Fitting a nanobody to ribonuclease VapC

The target is ribonuclease VapC from Pseudomonadota: MTGITDRYLLDTNIWSALIRRTNAGLIKRFEGLERGRLALSPIVLGELQVGYYKGDRTPKRLAVIETIRTSSELLTINNRIADTYSQLRAQLEQAGTAIGPNDTWIAAEALHHKLVLVTDNVREFSRVPGLQVENWL

The starting nanobody, numbered sequentially along its chain, is: EVQLVESGGGLVQPGRSLTLSCAASGFNVGLFRTGWYRQAPGKQRELVAAIVADRLNYADSVKGRFTISRDNAKNSIYLQMNSLRPEDTALYYCAAGSLWSKDNKVYWGQGTQVTVSS

Predicted structure:
Amino acid sequence: MTGITDRYLLDTNIWSALIRRTNAGLIKRFEGLERGRLALSPIVLGELQVGYYKGDRTPKRLAVIETIRTSSELLTINNRIADTYSQLRAQLEQAGTAIGPNDTWIAAEALHHKLVLVTDNVREFSRVPGLQVENWL
Amino acid sequence: EVQLVESGGGLVQPGRSLTLSCAASGFNVGLFRTGWYRQAPGKQRELVAAIVADRLNYADSVKGRFTISRDNAKNSIYLQMNSLRPEDTALYYCAAGSLWSKDNKVYWGQGTQVTVSS
């Protein structure tokens, strides 16, 4: 059952796989998403743009980055996200199961907005209590 | 299955206006490069207007007269054609190309005829 609450936050690796065009199943699922189903983390956008700025900056790559931004609701880092991040990071560090710094922010965004995080790093993100995780690869 | 269905073509007098519509199914128009092409008798198919994300691109021959737009809620693309001229007479095609697949396939509608004559 697909409910109106199924909104997705794709991590950098999933976007990179889309950009590289190496997984037809991922592409098919992505291209079929209804309007309003995608959220975009500014941390993820920043990581993707590093690759763009280091590369050849072609019109095609620009069009891809622009399509990612315009097809997704761009999230903001505010005091509520920072609070979620702080509670999550403290919990993970006390448990000895810390995850990467950017991943912790991304997980906090997904928790706060009740998004399904789409990632190929299921092992790491499964350490995050209450986070719904899917792998579309 | 990707499908594009154009409508809105017809016979109009010079100087008049016409709106073409393209209903898309099987994909999200916001994720694709989409646009309108036209082919006049004896000529090659040429780009009229395209939209990718928020960027619009127009052939020089139609700038200022034609406007492309996208309605993501209706999964549709439109071409507003103002100040029509006889030289705009052509079969108009809606087109979509994935930014994401390797094959660079372009999907085409059947076309809708626009005839501008006295």

All structures here, and all verdicts on whether binding rises, falls or holds, are computed rather than measured.

Problem: What happens with two binder replacements, Phe32 to Arg in the CDR1 loop and Ser98 to Asn in CDR3?

Solution: Predicted binding is greatly reduced, so the starting design remains the incumbent, the one to beat. Phe32 originally rests against target Glu31, and Ser98 hydrogen-bonds to the same residue. The new design cannot be placed reliably. Disturbing the fit around Glu31 is a plausible cause, but neither replacement can be singled out.

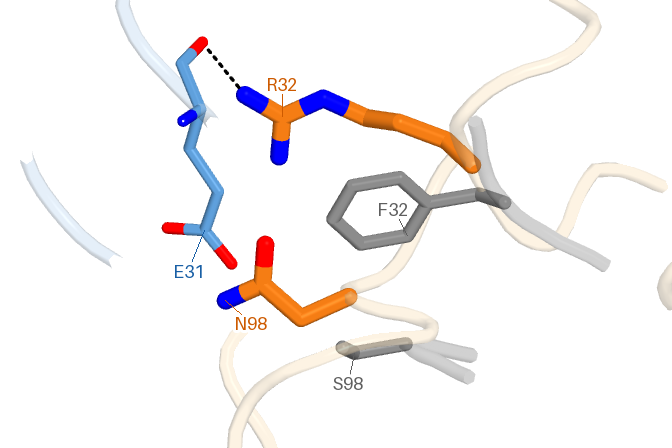
Phe32 to Arg and Ser98 to Asn beside target Glu31, with old side chains gray, new ones orange and target residues blue. Dashes in these pictures mark polar contacts in a single prediction; the description keeps to bonds found in a majority of the models.

Problem: How does the binder fare with Asn28 to Asp and Phe32 to Leu, both in CDR1?

Solution: The pair is predicted to impair binding severely. In the incumbent, Asn28 makes a backbone-to-backbone hydrogen bond with target Glu31 and also bonds to the backbone of target Leu33. No dependable pose emerges afterward. Aspartate may be unwelcome near the acidic Glu31, or leucine may cover it less well than a ring does.

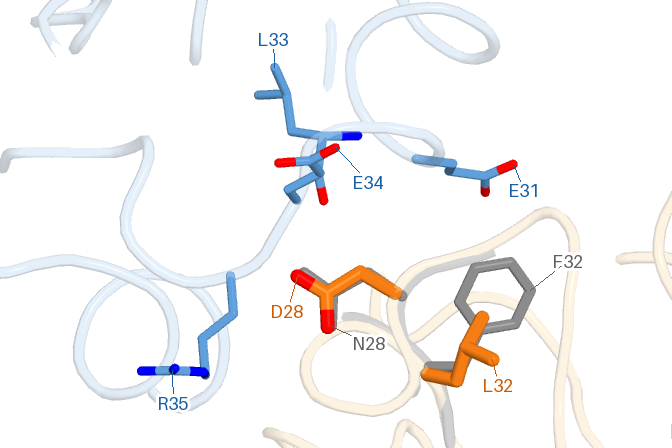
Asn28 to Asp and Phe32 to Leu, overlaid on the earlier pose beside target Glu31, Leu33, Glu34 and Arg35.

Problem: What does Phe27 to Tyr do in CDR1?

Solution: Predicted binding is reduced. Phe27 only grazes target Glu31, and the tyrosine design has no trustworthy placement, so the contacts do not explain the cost of an added hydroxyl.

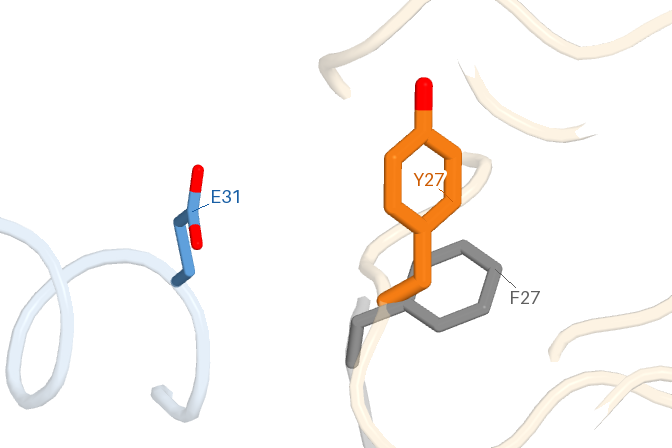
Phe27 to Tyr, overlaid on the earlier pose near target Glu31.

Problem: What is the effect of Val52 to Lys in CDR2?

Solution: Predicted binding is essentially unchanged, and the incumbent stays. Valine brushes target Ala63 and Thr67, while lysine finds no lasting partner. Elsewhere, the binder's Gly30 backbone gains a hydrogen bond to target Ser71, and binder Ala53 shifts from target Glu66 to Ala63. Glu66 loses its salt bridge with binder Arg55 and lies near the like-charged binder Asp54, while framework Asn72 leaves target Arg35. These changes may roughly cancel.

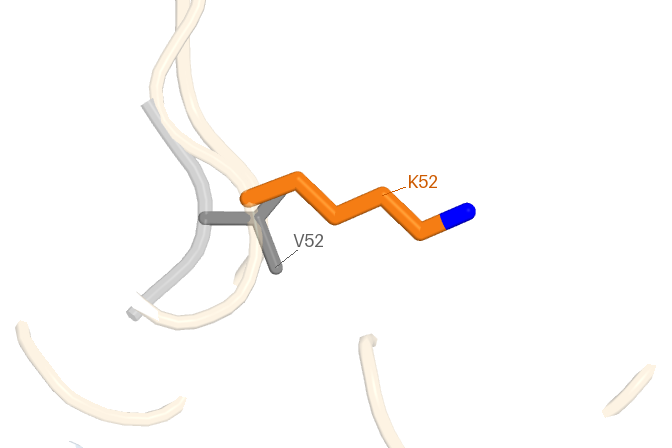
Val52 to Lys, with the old binder overlaid on the new pose and no target residue near enough to draw.

Problem: How does Lys102 to Trp in CDR3 turn out?

Solution: It is predicted to impair binding. Lys102 lies against target Arg21, whereas with tryptophan the binder's position becomes uncertain. The rigid ring may fit here less easily than a flexible chain.

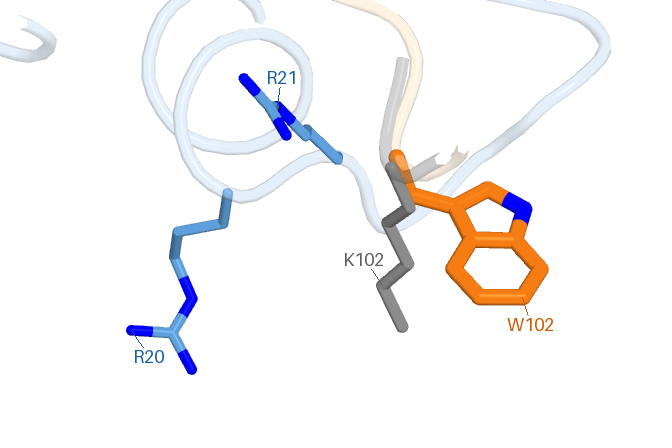
Lys102 to Trp near target Arg20 and Arg21.

Problem: What follows from Ser101 to Asp and Asn104 to Asp, both in CDR3?

Solution: Predicted binding is improved, and this design becomes the incumbent. Position 101 keeps its backbone hydrogen bond to target Arg21. Asn104 had no consistent partner, but Asp104 forms salt bridges with target Arg21 and Lys60. Matching these positive charges probably helps, although the two replacements are not tested apart.

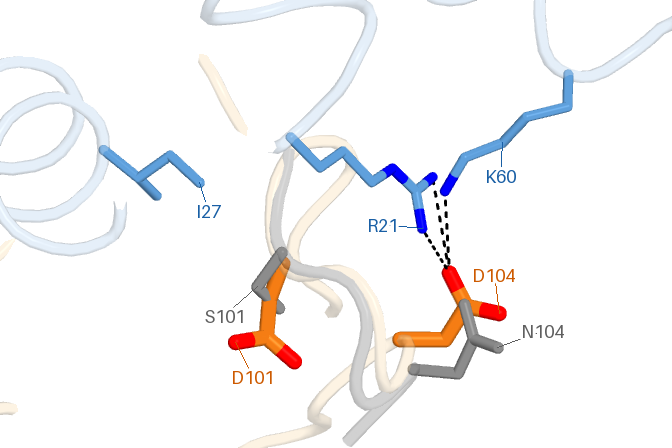
Ser101 to Asp and Asn104 to Asp with target Arg21, Ile27 and Lys60.

Problem: What comes of Gly97 to Glu in CDR3?

Solution: The replacement is predicted to improve binding and joins the incumbent. Neither residue holds a contact with the target, though binder Val52 now settles against target Ala63. Replacing a flexible glycine may steady the loop, but the contacts offer no direct explanation.

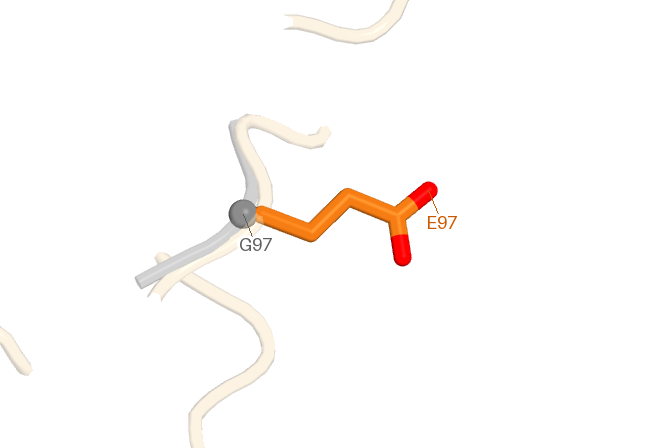
Gly97 to Glu, with no target residue near enough to draw.

Problem: How does the binder respond to Phe27 to Glu in CDR1?

Solution: Predicted binding is sharply reduced. Phe27 has only a glancing contact with target Glu31, and the new design lacks a reliable pose. Since tyrosine also costs something here, phenylalanine may support the loop's own shape, with charge repulsion perhaps adding to glutamate's penalty.

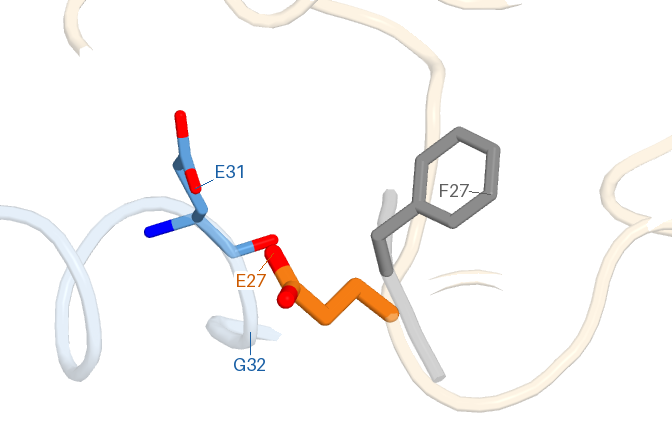
Phe27 to Glu, overlaid on the earlier pose near target Glu31 and Gly32.

Problem: What do Trp100 to Phe and Lys102 to Arg do together in CDR3?

Solution: They are predicted to impair binding. Trp100 nestles among target Leu18, Ile27, Phe30, Glu31, Val64 and Thr67, a largely hydrophobic patch formed by helices. The smaller phenylalanine no longer reaches Glu31 or Thr67. Arg102 keeps lysine's contact with target Arg21 and adds a hydrogen bond to its backbone. The lost packing may outweigh that bond, though the effects cannot be separated.

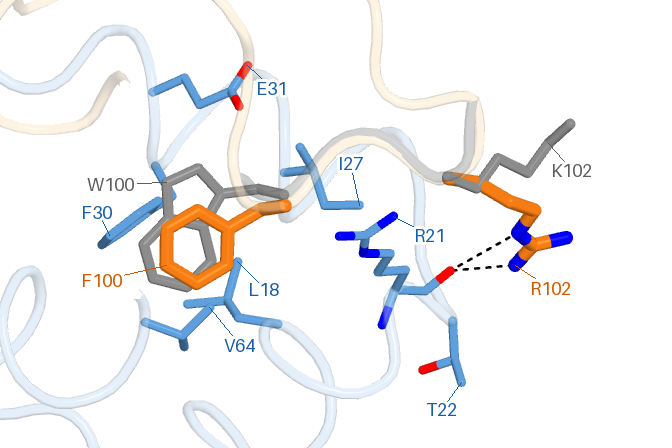
Trp100 to Phe and Lys102 to Arg among target Leu18, Arg21, Ile27, Phe30, Glu31 and Val64.

Problem: Where does Leu99 to Lys in CDR3 lead?

Solution: Predicted binding is greatly reduced. Leu99 leans on target Ala63 and Thr67 while its backbone hydrogen-bonds to target Arg21. With lysine, no convincing complex is found. A charged tip probably suits this helix face poorly compared with a nonpolar branch.

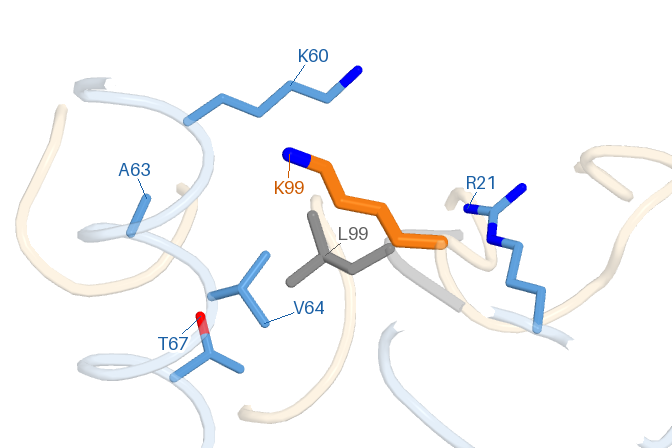
Leu99 to Lys with target Arg21, Lys60, Ala63, Val64 and Thr67.

Problem: What is the result of Gly30 to Gln in CDR1?

Solution: Predicted binding is improved, making this the new incumbent. Glycine merely skims target Thr67, whereas glutamine hydrogen-bonds to the backbone of target Thr70 and lies against neighboring Ser71. Its length and polar tip seem to more than offset a loosened contact between binder Lys102 and target Arg21.

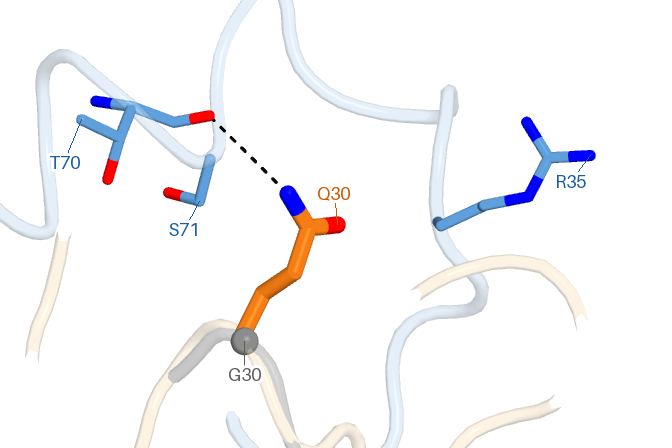
Gly30 to Gln near target Arg35, Thr70 and Ser71.

Problem: What happens when CDR1 takes both Asn28 to Tyr and Gln30 to Ser?

Solution: This design is predicted to impair binding greatly. Asn28 bonds to the target backbone at Glu31 and Leu33, and Gln30 does so at Thr70. The new arrangement is too uncertain to read. Tyrosine may be too bulky, serine too short, or both.

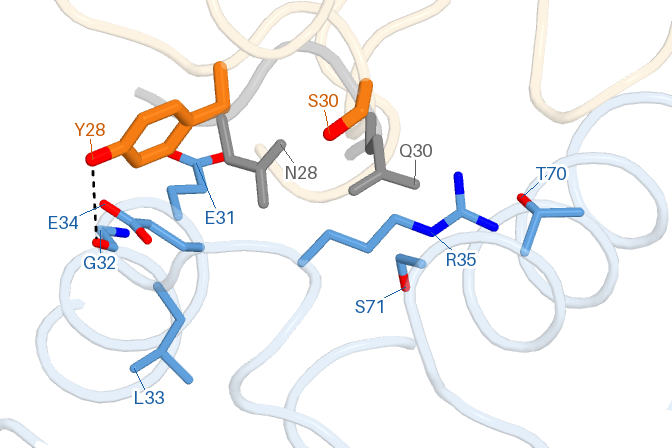
Asn28 to Tyr and Gln30 to Ser with target Glu31 through Arg35, Thr70 and Ser71.

Problem: How do Gln30 to Tyr in CDR1 and Ala53 to Tyr in CDR2 fare?

Solution: Predicted binding is much reduced. In the incumbent, Gln30 engages target Thr70 and Ser71, and the small Ala53 sits against target Glu66 and Thr70. Two large rings might crowd this stretch of helix, but without a credible pose that remains a guess.

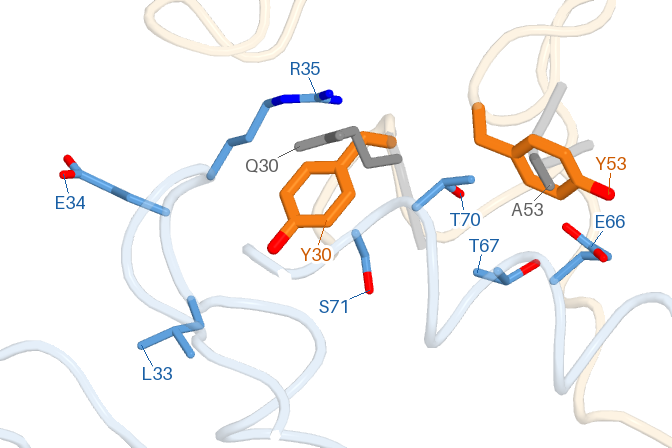
Gln30 to Tyr and Ala53 to Tyr near target Arg35, Glu66, Thr67, Thr70 and Ser71.

Problem: What does Leu31 to Lys do in CDR1?

Solution: It is predicted to impair binding severely. Leucine touches target Phe30 and Glu31. Lysine keeps the Phe30 contact and hydrogen-bonds to the target backbone at Phe30 and Leu33, while binder Leu99 picks up target Val64. However, binder Asn28 loses its backbone bond to Glu31, and binder Trp100 parts from target Ile27. The new bonds apparently come at the expense of the surrounding fit.

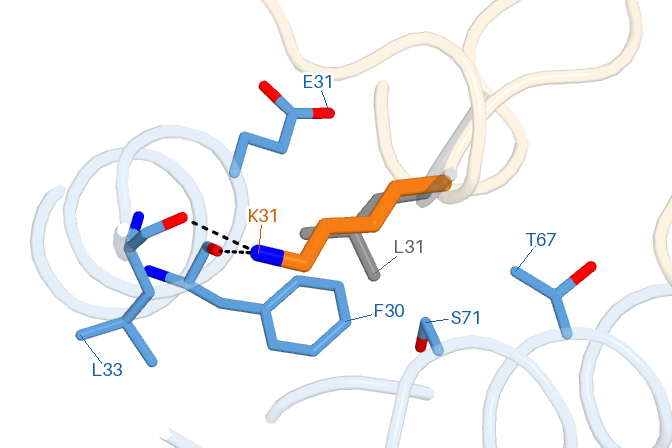
Leu31 to Lys among target Phe30, Glu31, Leu33, Thr67 and Ser71.

Problem: What is the effect of Lys102 to Asp in CDR3?

Solution: Predicted binding is sharply reduced. Lys102 by now hardly meets target Arg21, while aspartate presses against it and forms a salt bridge. Yet binder Leu31 and Trp100 both lose target Glu31, and Trp100 also loses target Ile27. The new attraction may draw the binder away from its central packing.

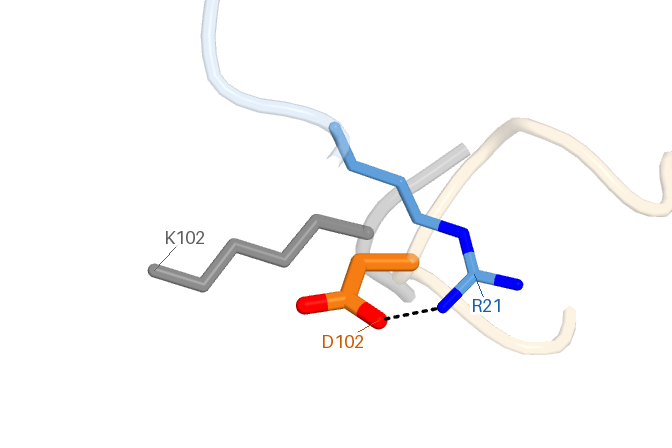
Lys102 to Asp beside target Arg21.

The best design overall carries Gly30 to Gln, Gly97 to Glu, Ser101 to Asp and Asn104 to Asp. Its predicted binding is greatly improved over the start, and its interface is modelled with confidence.

Its sequence is: EVQLVESGGGLVQPGRSLTLSCAASGFNVQLFRTGWYRQAPGKQRELVAAIVADRLNYADSVKGRFTISRDNAKNSIYLQMNSLRPEDTALYYCAAESLWDKDDKVYWGQGTQVTVSS

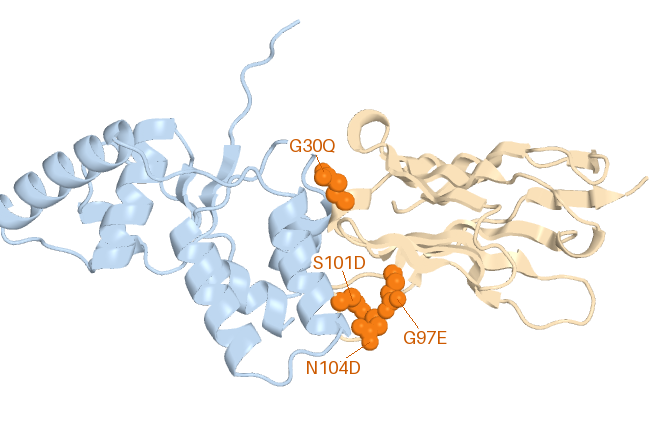
The whole final complex, with the target pale blue, the binder pale orange and side chains that differ from the start as orange spheres.

Against VapC, the predictions favor a nonpolar center on the binder: a large aromatic Trp100 among the target's helices, flanked by Leu31 and Leu99. Around it, they favor amides at binder positions 28 and 30 that bond to the target backbone, with binder Phe32 and Ser98 meeting target Glu31. An acidic CDR3 also does well, with Glu97, Asp101 and Asp104, the last pairing with target Arg21 and Lys60. In CDR2, the small Ala53 and positive Arg55 remain against target Glu66.

The predictions disfavor lysine in place of either central leucine, tyrosine or glutamate in place of binder Phe27, and tryptophan or aspartate in place of binder Lys102. Above all, they argue against gaining a hydrogen bond or salt bridge at the price of looser packing around Trp100.